User: The target is cytochrome c from Pseudomonadota: MNKKIVLLLLLLMVSMPHAESDIDHESAIGSQLPNHIRSLLIEEMQAITTSMDVIFRALVAGEHDQVVPQAQAIHDSFIMAQKMTEADSKTLEEVLPEEFIKRDQAFHHLSAELAEAARNKDQAKQFKLYQDMQQACLACHQKHALDRFPNLKSESIGE
The starting binder is a nanobody: QVQLVESGGGLVQAGDSLRLACAASGITRLINSMGWFRQAPGKEREYIARIEWYLGITYYADSVKGRYTISRDNAKNTAYLQMNSLKPEDTANYYCAAEMRYGSRGPAGGADYWGQGTQVTVSS

In silico complex, binder last:
Amino acid sequence: MNKKIVLLLLLLMVSMPHAESDIDHESAIGSQLPNHIRSLLIEEMQAITTSMDVIFRALVAGEHDQVVPQAQAIHDSFIMAQKMTEADSKTLEEVLPEEFIKRDQAFHHLSAELAEAARNKDQAKQFKLYQDMQQACLACHQKHALDRFPNLKSESIGE
Amino acid sequence: QVQLVESGGGLVQAGDSLRLACAASGITRLINSMGWFRQAPGKEREYIARIEWYLGITYYADSVKGRYTISRDNAKNTAYLQMNSLKPEDTANYYCAAEMRYGSRGPAGGADYWGQGTQVTVSS
């Protein structure tokens, strides 16, 4: 959180002693995670971004056989799972809202559908699924990561 | 850590129905999917059905499609397998399995946790 956000929270605390109960912890999930777990989440997001870039280039070139392994890699992404302890998993269960978990499952399901559309060489469906995946990234970041992506705080989402 | 406990197995006649249940405990909010496998004596373990935990999307092996239905009750952390029109060849030990999204072991492309199994025996 930048210094402007901290200042605003302090002002709310002075004027309303219970204002801290109004803080939307769901909008800044990354800041509620221990540093090592947050680092794993960032690493997973970077890997997804890399795959999405390759998929974009493959889609506009009609290279279906390059889309398949990249979409599968997004679906099979296990960076956090491979490097977390049991205590980390318990912490994650306590911190993650159910909506975050549902969005994560839905995103990885979209990636599985993209891989299948690429196996079928269905170009139109691949483009639609790629767009749906982009919208899912935006929606999840806007709901849960406004501390990291403050420019997504907008009144006109969905226009 | 997730523990899985199956129930509902038993001895039935051909044509009967049976409902298996798999109760999950532990870190259940991180379950990605739950499924059922079976193993007849002397045979390889066979995939039966799987349900995505939050989306509710179901998948079935061809061998049981149309006869078996998988469902879940997220509030009870329980998956169910409704088995209809049972045949003697459905006789097997039935295993519940869970795939985890976070904090799971092993990348084997399969289940991370297994139940102990429940025996289903279908007589002629």
Where do they meet?

Expert: On a mostly helical surface. Numbering each chain sequentially, the binder's CDR1 lies against target Ser89 and Glu93, CDR2 runs from Glu98 to His109, and CDR3 reaches Leu92, Leu96 and Asp104. All structures and outcomes here come from computation, not from measured binding.

User: Binder Ile57 in CDR2 rests on target His109, which Tyr59 grazes. What do p.Ile57Pro and p.Tyr59Val do together?

Expert: They bring a large predicted loss, with no reliable pose. Proline may distort the CDR2 backbone, though either swap could be responsible.

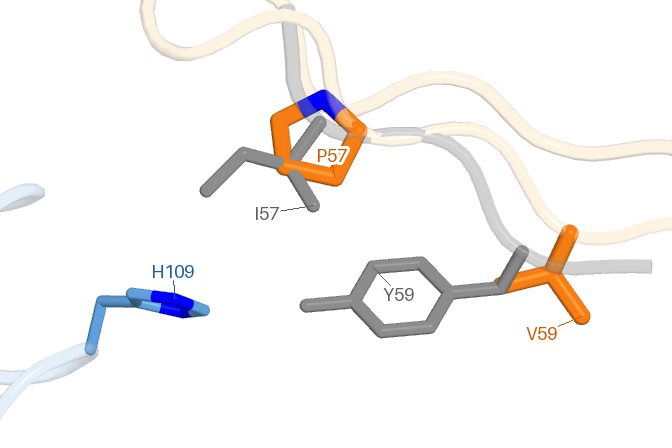
Swaps p.Ile57Pro and p.Tyr59Val near His109, with old side chains gray, new ones orange and target residues blue. These views use one predicted model apiece and draw its polar contacts as dashes; only those that persist from model to model count as bonds in the text.

User: Next come p.Leu30Phe, p.Glu52Lys, p.Gly103Arg and p.Pro107Tyr. Leu30 packs against target Ser89 and Glu93, Glu52 hydrogen-bonds to His109, Gly103 skims Ala81, Met84 and Ser89, and Pro107 has no lasting contact.

Expert: This variant is predicted to diminish binding sharply. Phe30 additionally reaches target Leu92, Leu96 and Ile101, but Lys52 loses the hydrogen bond, Arg103 and Tyr107 offer little, and two CDR1 backbone bonds to Glu93 vanish. The bulkier ring may displace that loop, although no swap is isolated.

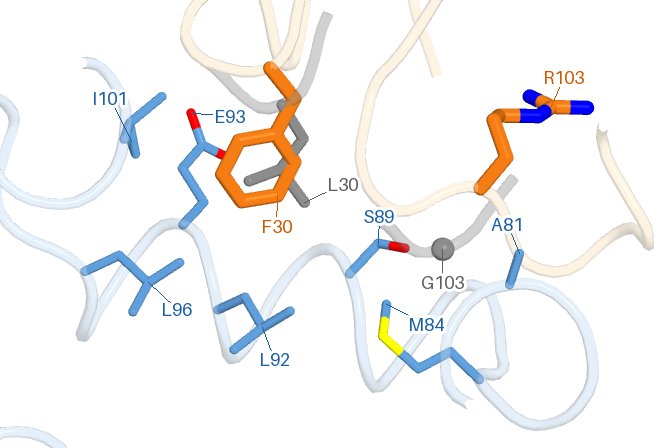
Swaps p.Leu30Phe and p.Gly103Arg, with target Ala81, Met84, Ser89, Leu92 and Glu93.

User: In CDR3, Ser104 brushes target Ala81, while Gly106 makes no stable contact. How about p.Ser104Met with p.Gly106Ile?

Expert: The predicted loss is large, and the binder cannot be placed confidently. Contacts don't explain it; perhaps the loop needs glycine's flexibility.

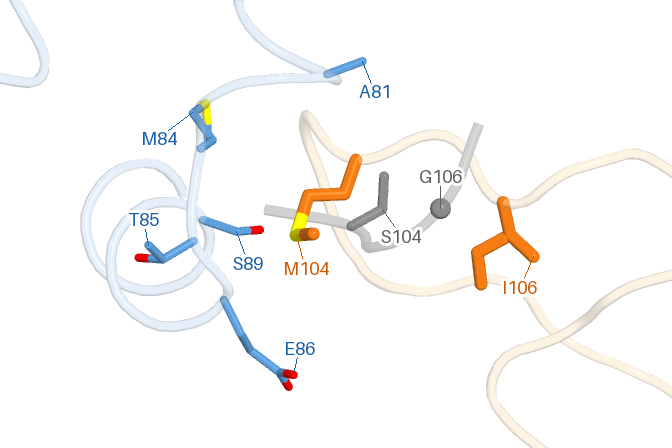
Swaps p.Ser104Met and p.Gly106Ile, with target Ala81, Met84 and Glu86.

User: Binder Leu55 packs against target Gln105, Ala106 and His109. Binder Arg101 forms a salt bridge with Asp104 and hydrogen bonds to His108 and the Ser77 backbone. What follows from p.Leu55His and p.Arg101Asn?

Expert: A steep predicted loss, again without a dependable pose. Asparagine lacks arginine's reach and charge, and histidine is more polar than leucine, so either could matter.

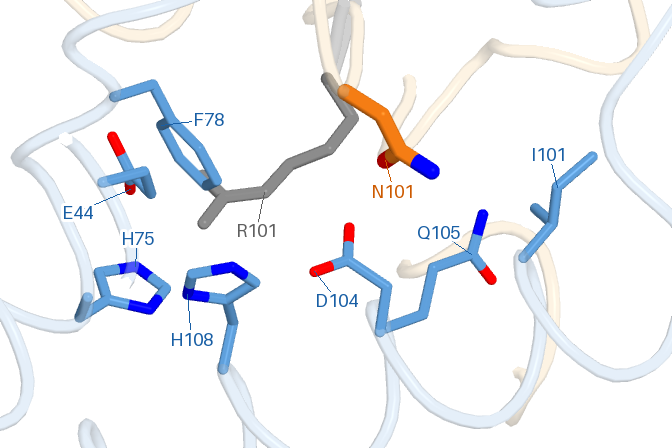
Swap p.Arg101Asn, with target Glu44, Asp104 and His108.

User: And p.Glu52Asp alone, shortening the CDR2 side chain that hydrogen-bonds to target His109?

Expert: Predicted binding is essentially unchanged. Asp52 only grazes target Gln105 and His109, suggesting the bond is dispensable. The starting design remains the current lead.

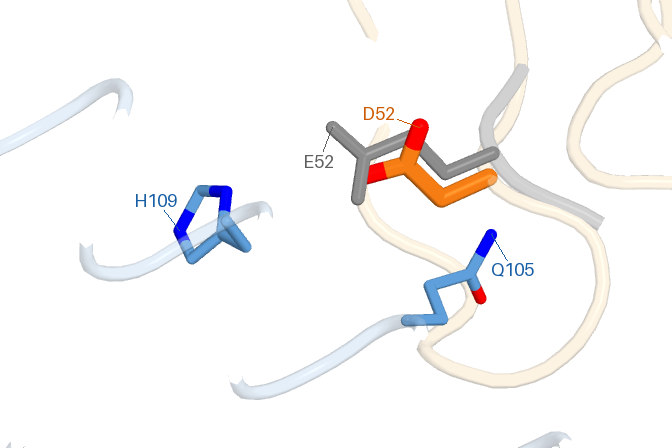
Swap p.Glu52Asp beside target Gln105 and His109.

User: What about p.Leu30Ser, at the CDR1 position lying against target Ser89 and Glu93?

Expert: That single swap is predicted to diminish binding greatly, and no trustworthy pose emerges. Small, polar serine probably cannot replace leucine's packing against the helix.

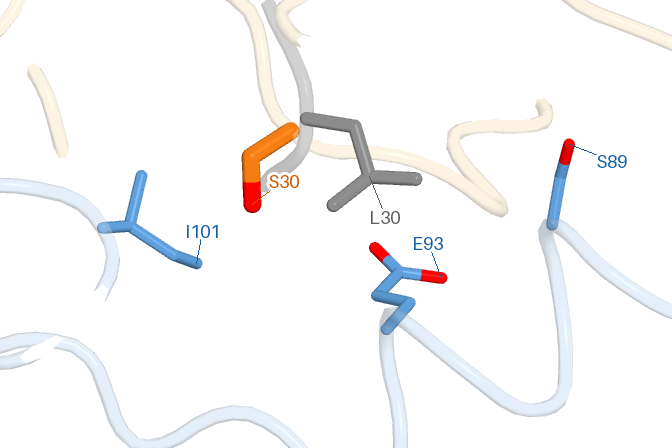
Swap p.Leu30Ser laid onto the earlier design's pose, with target Ser89, Glu93 and Ile101.

User: Also in CDR1, Arg29 hydrogen-bonds to the target backbone at Glu93 and Leu96, and Asn32 to Gln105. How do p.Arg29Lys and p.Asn32Trp fare?

Expert: They are predicted to boost binding, and this becomes the current lead. Lys29 keeps both bonds to the target backbone and adds packing on Glu98. Trp32 retains a backbone bond to Gln105 and lies against Asp104, Gln105 and His108, where its broad ring plausibly covers more surface. Binder Arg101 also gains a salt bridge to target Glu44. The swaps' separate shares are unclear.

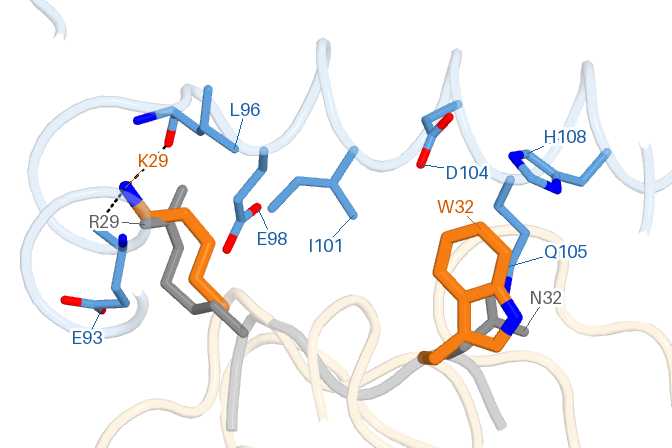
Swaps p.Arg29Lys and p.Asn32Trp, with target Glu93, Leu96, Glu98, Gln105 and His108.

User: On that background, consider p.Leu55Ala with p.Gly103Thr. Leu55 spans target Gln105, Ala106 and His109, and Gly103 just reaches Ala81.

Expert: A large predicted loss results. Ala55 holds target Gln105 but gives up Ala106 and His109, while Thr103 brushes Ala81 and Ser89. Lost hydrophobic packing is a likely cause, though branched threonine might also strain CDR3.

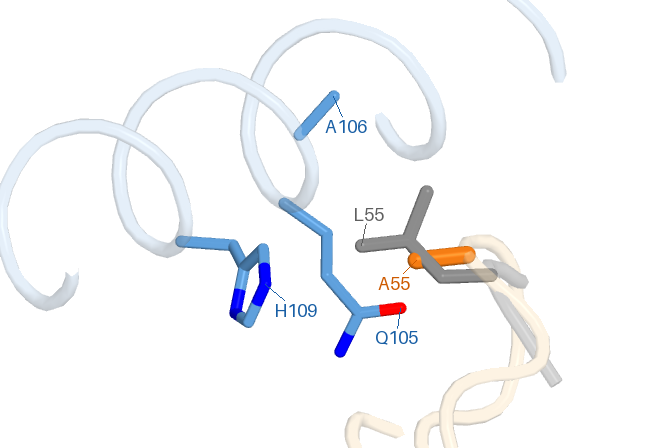
Swap p.Leu55Ala beside target Gln105, Ala106 and His109.

User: What of p.Leu30Asp with p.Leu55Phe? Leu30 now touches target Ser89, Glu93 and Ile101, and Leu55 has its same three partners.

Expert: The pair is predicted to diminish binding severely, leaving the pose uncertain. Asp30 would put a negative charge near target Glu93, and Phe55 may fit poorly; their effects cannot be separated.

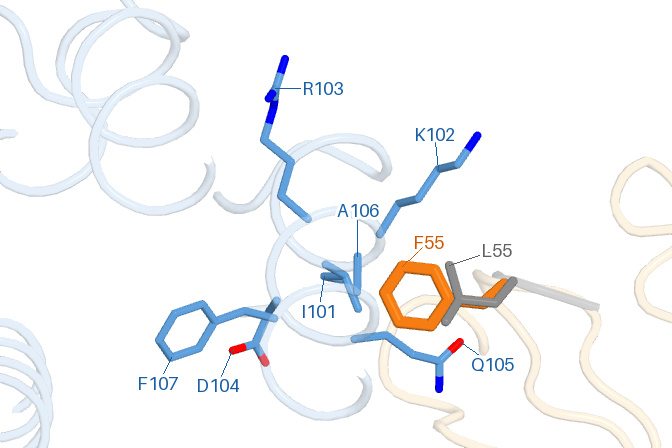
Swap p.Leu55Phe laid onto the earlier design's pose, with target Lys102, Gln105 and Ala106.

User: Take p.Leu55Tyr, p.Arg101Leu, p.Gly103Phe and p.Gly106Arg. Leu55 sits as before, Arg101 pairs with target Glu44 and Asp104, and the glycines skim Ala81 and Phe78.

Expert: The predicted loss is heavy, and the binder shifts. Tyr55 misses target His109, Leu101 forms neither salt bridge, Phe103 meets Met84, and Arg106 finds no steady partner. Removing a positive charge beside two acidic residues probably contributes.

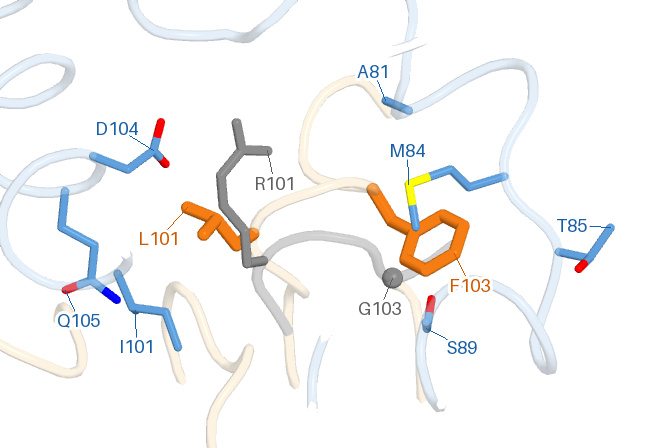
Swaps p.Arg101Leu and p.Gly103Phe, with target Ala81, Met84 and Asp104.

User: Binder Ser104 has no persistent target contact in the current lead. What does p.Ser104Pro do?

Expert: It is neutral in the predictions, so it is not kept. Pro104 likewise stays clear of the target, and the loop apparently tolerates its rigidity.

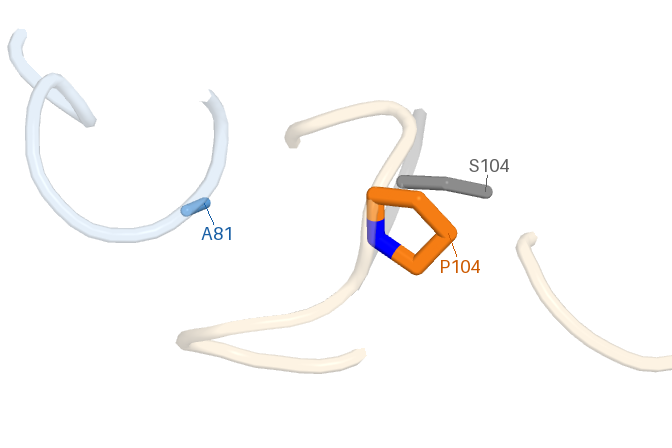
Swap p.Ser104Pro, with target Ala81.

User: Suppose p.Trp32Gln joins p.Leu55Gly, changing the residues that cover target Asp104, Gln105, Ala106, His108 and His109.

Expert: That gives a large predicted loss. The binder moves, Gln32 merely brushes target His75, Gly55 hardly reaches His109, and Lys29 loses its bonds to the target backbone. Removing two hydrophobic side chains probably leaves too little support along this helix.

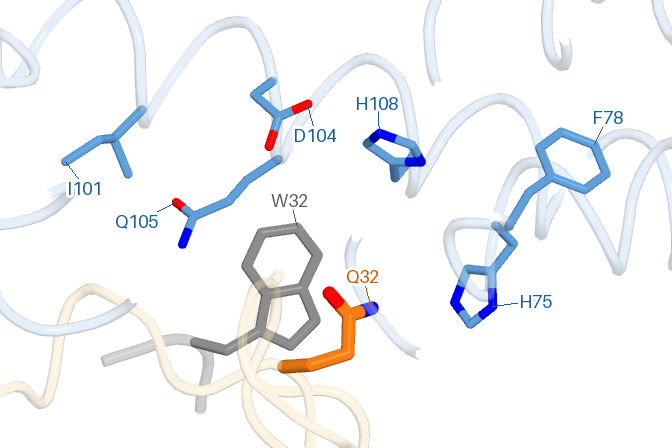
Swap p.Trp32Gln, with target His75, Asp104, Gln105 and His108.

User: Ile27 in CDR1 packs against target Lys90 and Glu93. How does p.Ile27Leu compare?

Expert: It yields a predicted gain and becomes the current lead. Leu27 adds target Ser89, and the backbones of binder Lys29 and Leu30 gain hydrogen bonds to Glu93. Moving the side chain's branch outward may let CDR1 settle closer.

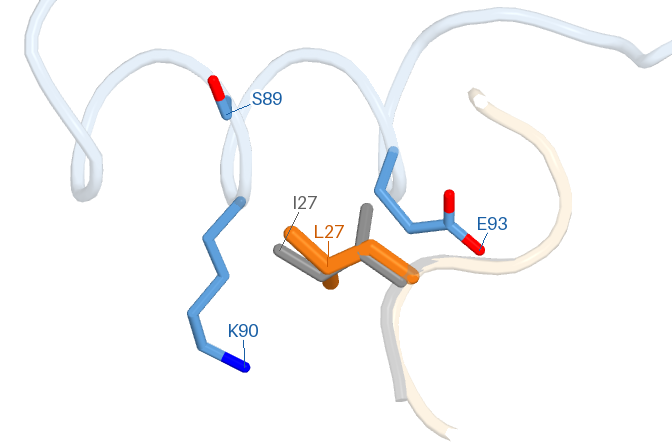
Swap p.Ile27Leu beside target Ser89, Lys90 and Glu93.

User: Binder Lys29 bonds to the target backbone at Glu93 and Leu96 and packs against Glu98. What happens on reverting it with p.Lys29Arg?

Expert: The reversal is predicted to diminish binding, so lysine stays. Arg29 keeps those contacts, but its own backbone bond to target Glu93 disappears. The bulkier tip may seat the loop less well, hinting that lysine helped when it arrived with Trp32.

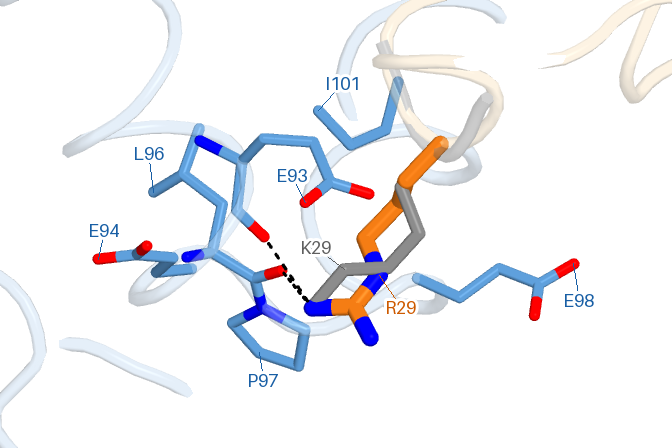
Swap p.Lys29Arg, with target Glu93, Leu96 and Glu98.

User: How about p.Glu52Asp, p.Thr58Ala, p.Gly103Ser and p.Ser104Pro together? Glu52 grazes target Gln105 and His109, Thr58 has no regular contact, and Gly103 and Ser104 brush Ala81.

Expert: The combination is predicted to boost binding and becomes the current lead. Asp52 packs against target Gln105, and Pro104 against Met84, Thr85 and Glu86. Ser103 touches only lightly, and Ala58 stays clear. Binder Arg101 regains bonds to target Ser77 and His108, although the backbones of binder Lys29 and Leu30 release Glu93. Asp52 and Pro104 were each neutral alone in earlier designs, so context seems to matter. Perhaps Ser103 helps position the proline, but no swap can be credited individually.

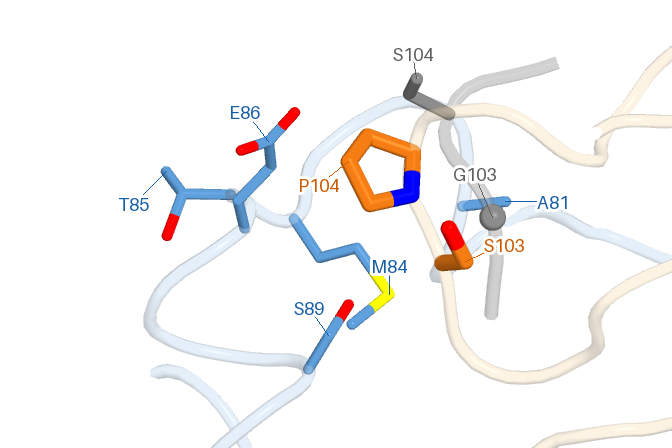
Swaps p.Ser104Pro and p.Gly103Ser, with target Ala81, Met84, Thr85, Glu86 and Ser89.

User: Which design is best overall?

Expert: This last variant, with a confidently modelled interface and a large predicted gain over the start. It carries p.Ile27Leu, p.Arg29Lys, p.Asn32Trp, p.Glu52Asp, p.Thr58Ala, p.Gly103Ser and p.Ser104Pro.
Its sequence is: QVQLVESGGGLVQAGDSLRLACAASGLTKLIWSMGWFRQAPGKEREYIARIDWYLGIAYYADSVKGRYTISRDNAKNTAYLQMNSLKPEDTANYYCAAEMRYSPRGPAGGADYWGQGTQVTVSS

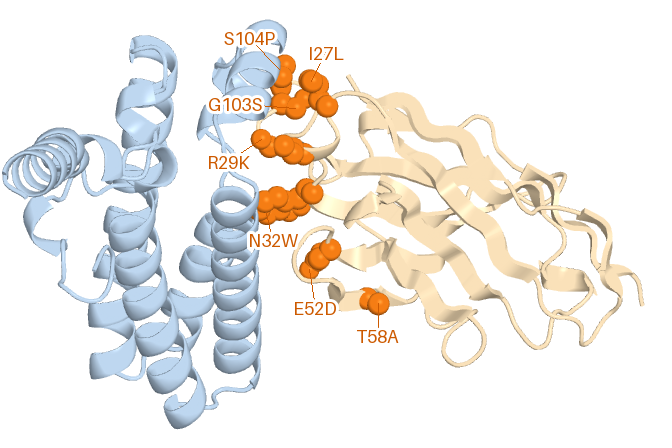
The final complex, with the target pale blue, the binder pale orange and side chains differing from the start as orange spheres.

User: What does this target want from a binder?

Expert: The predictions favor leucines at binder positions 27 and 30 against target Ser89 and Glu93, and lysine at 29 bonding to the nearby backbone. Around target Gln105 they favor a broad aromatic at 32 and leucine at 55. In CDR3 they favor positively charged Arg101 facing target Asp104 and, in combination, Pro104 against Met84 through Glu86. Binder Tyr54 and Tyr102 also make extensive contacts, but are never varied.

They disfavor serine at binder position 30 and arginine at 29. More tentatively, since those swaps come in groups, they argue against other replacements for Leu30, any tried for Leu55, losing Arg101, proline at 57, and bulky residues replacing the CDR3 glycines at 103 and 106.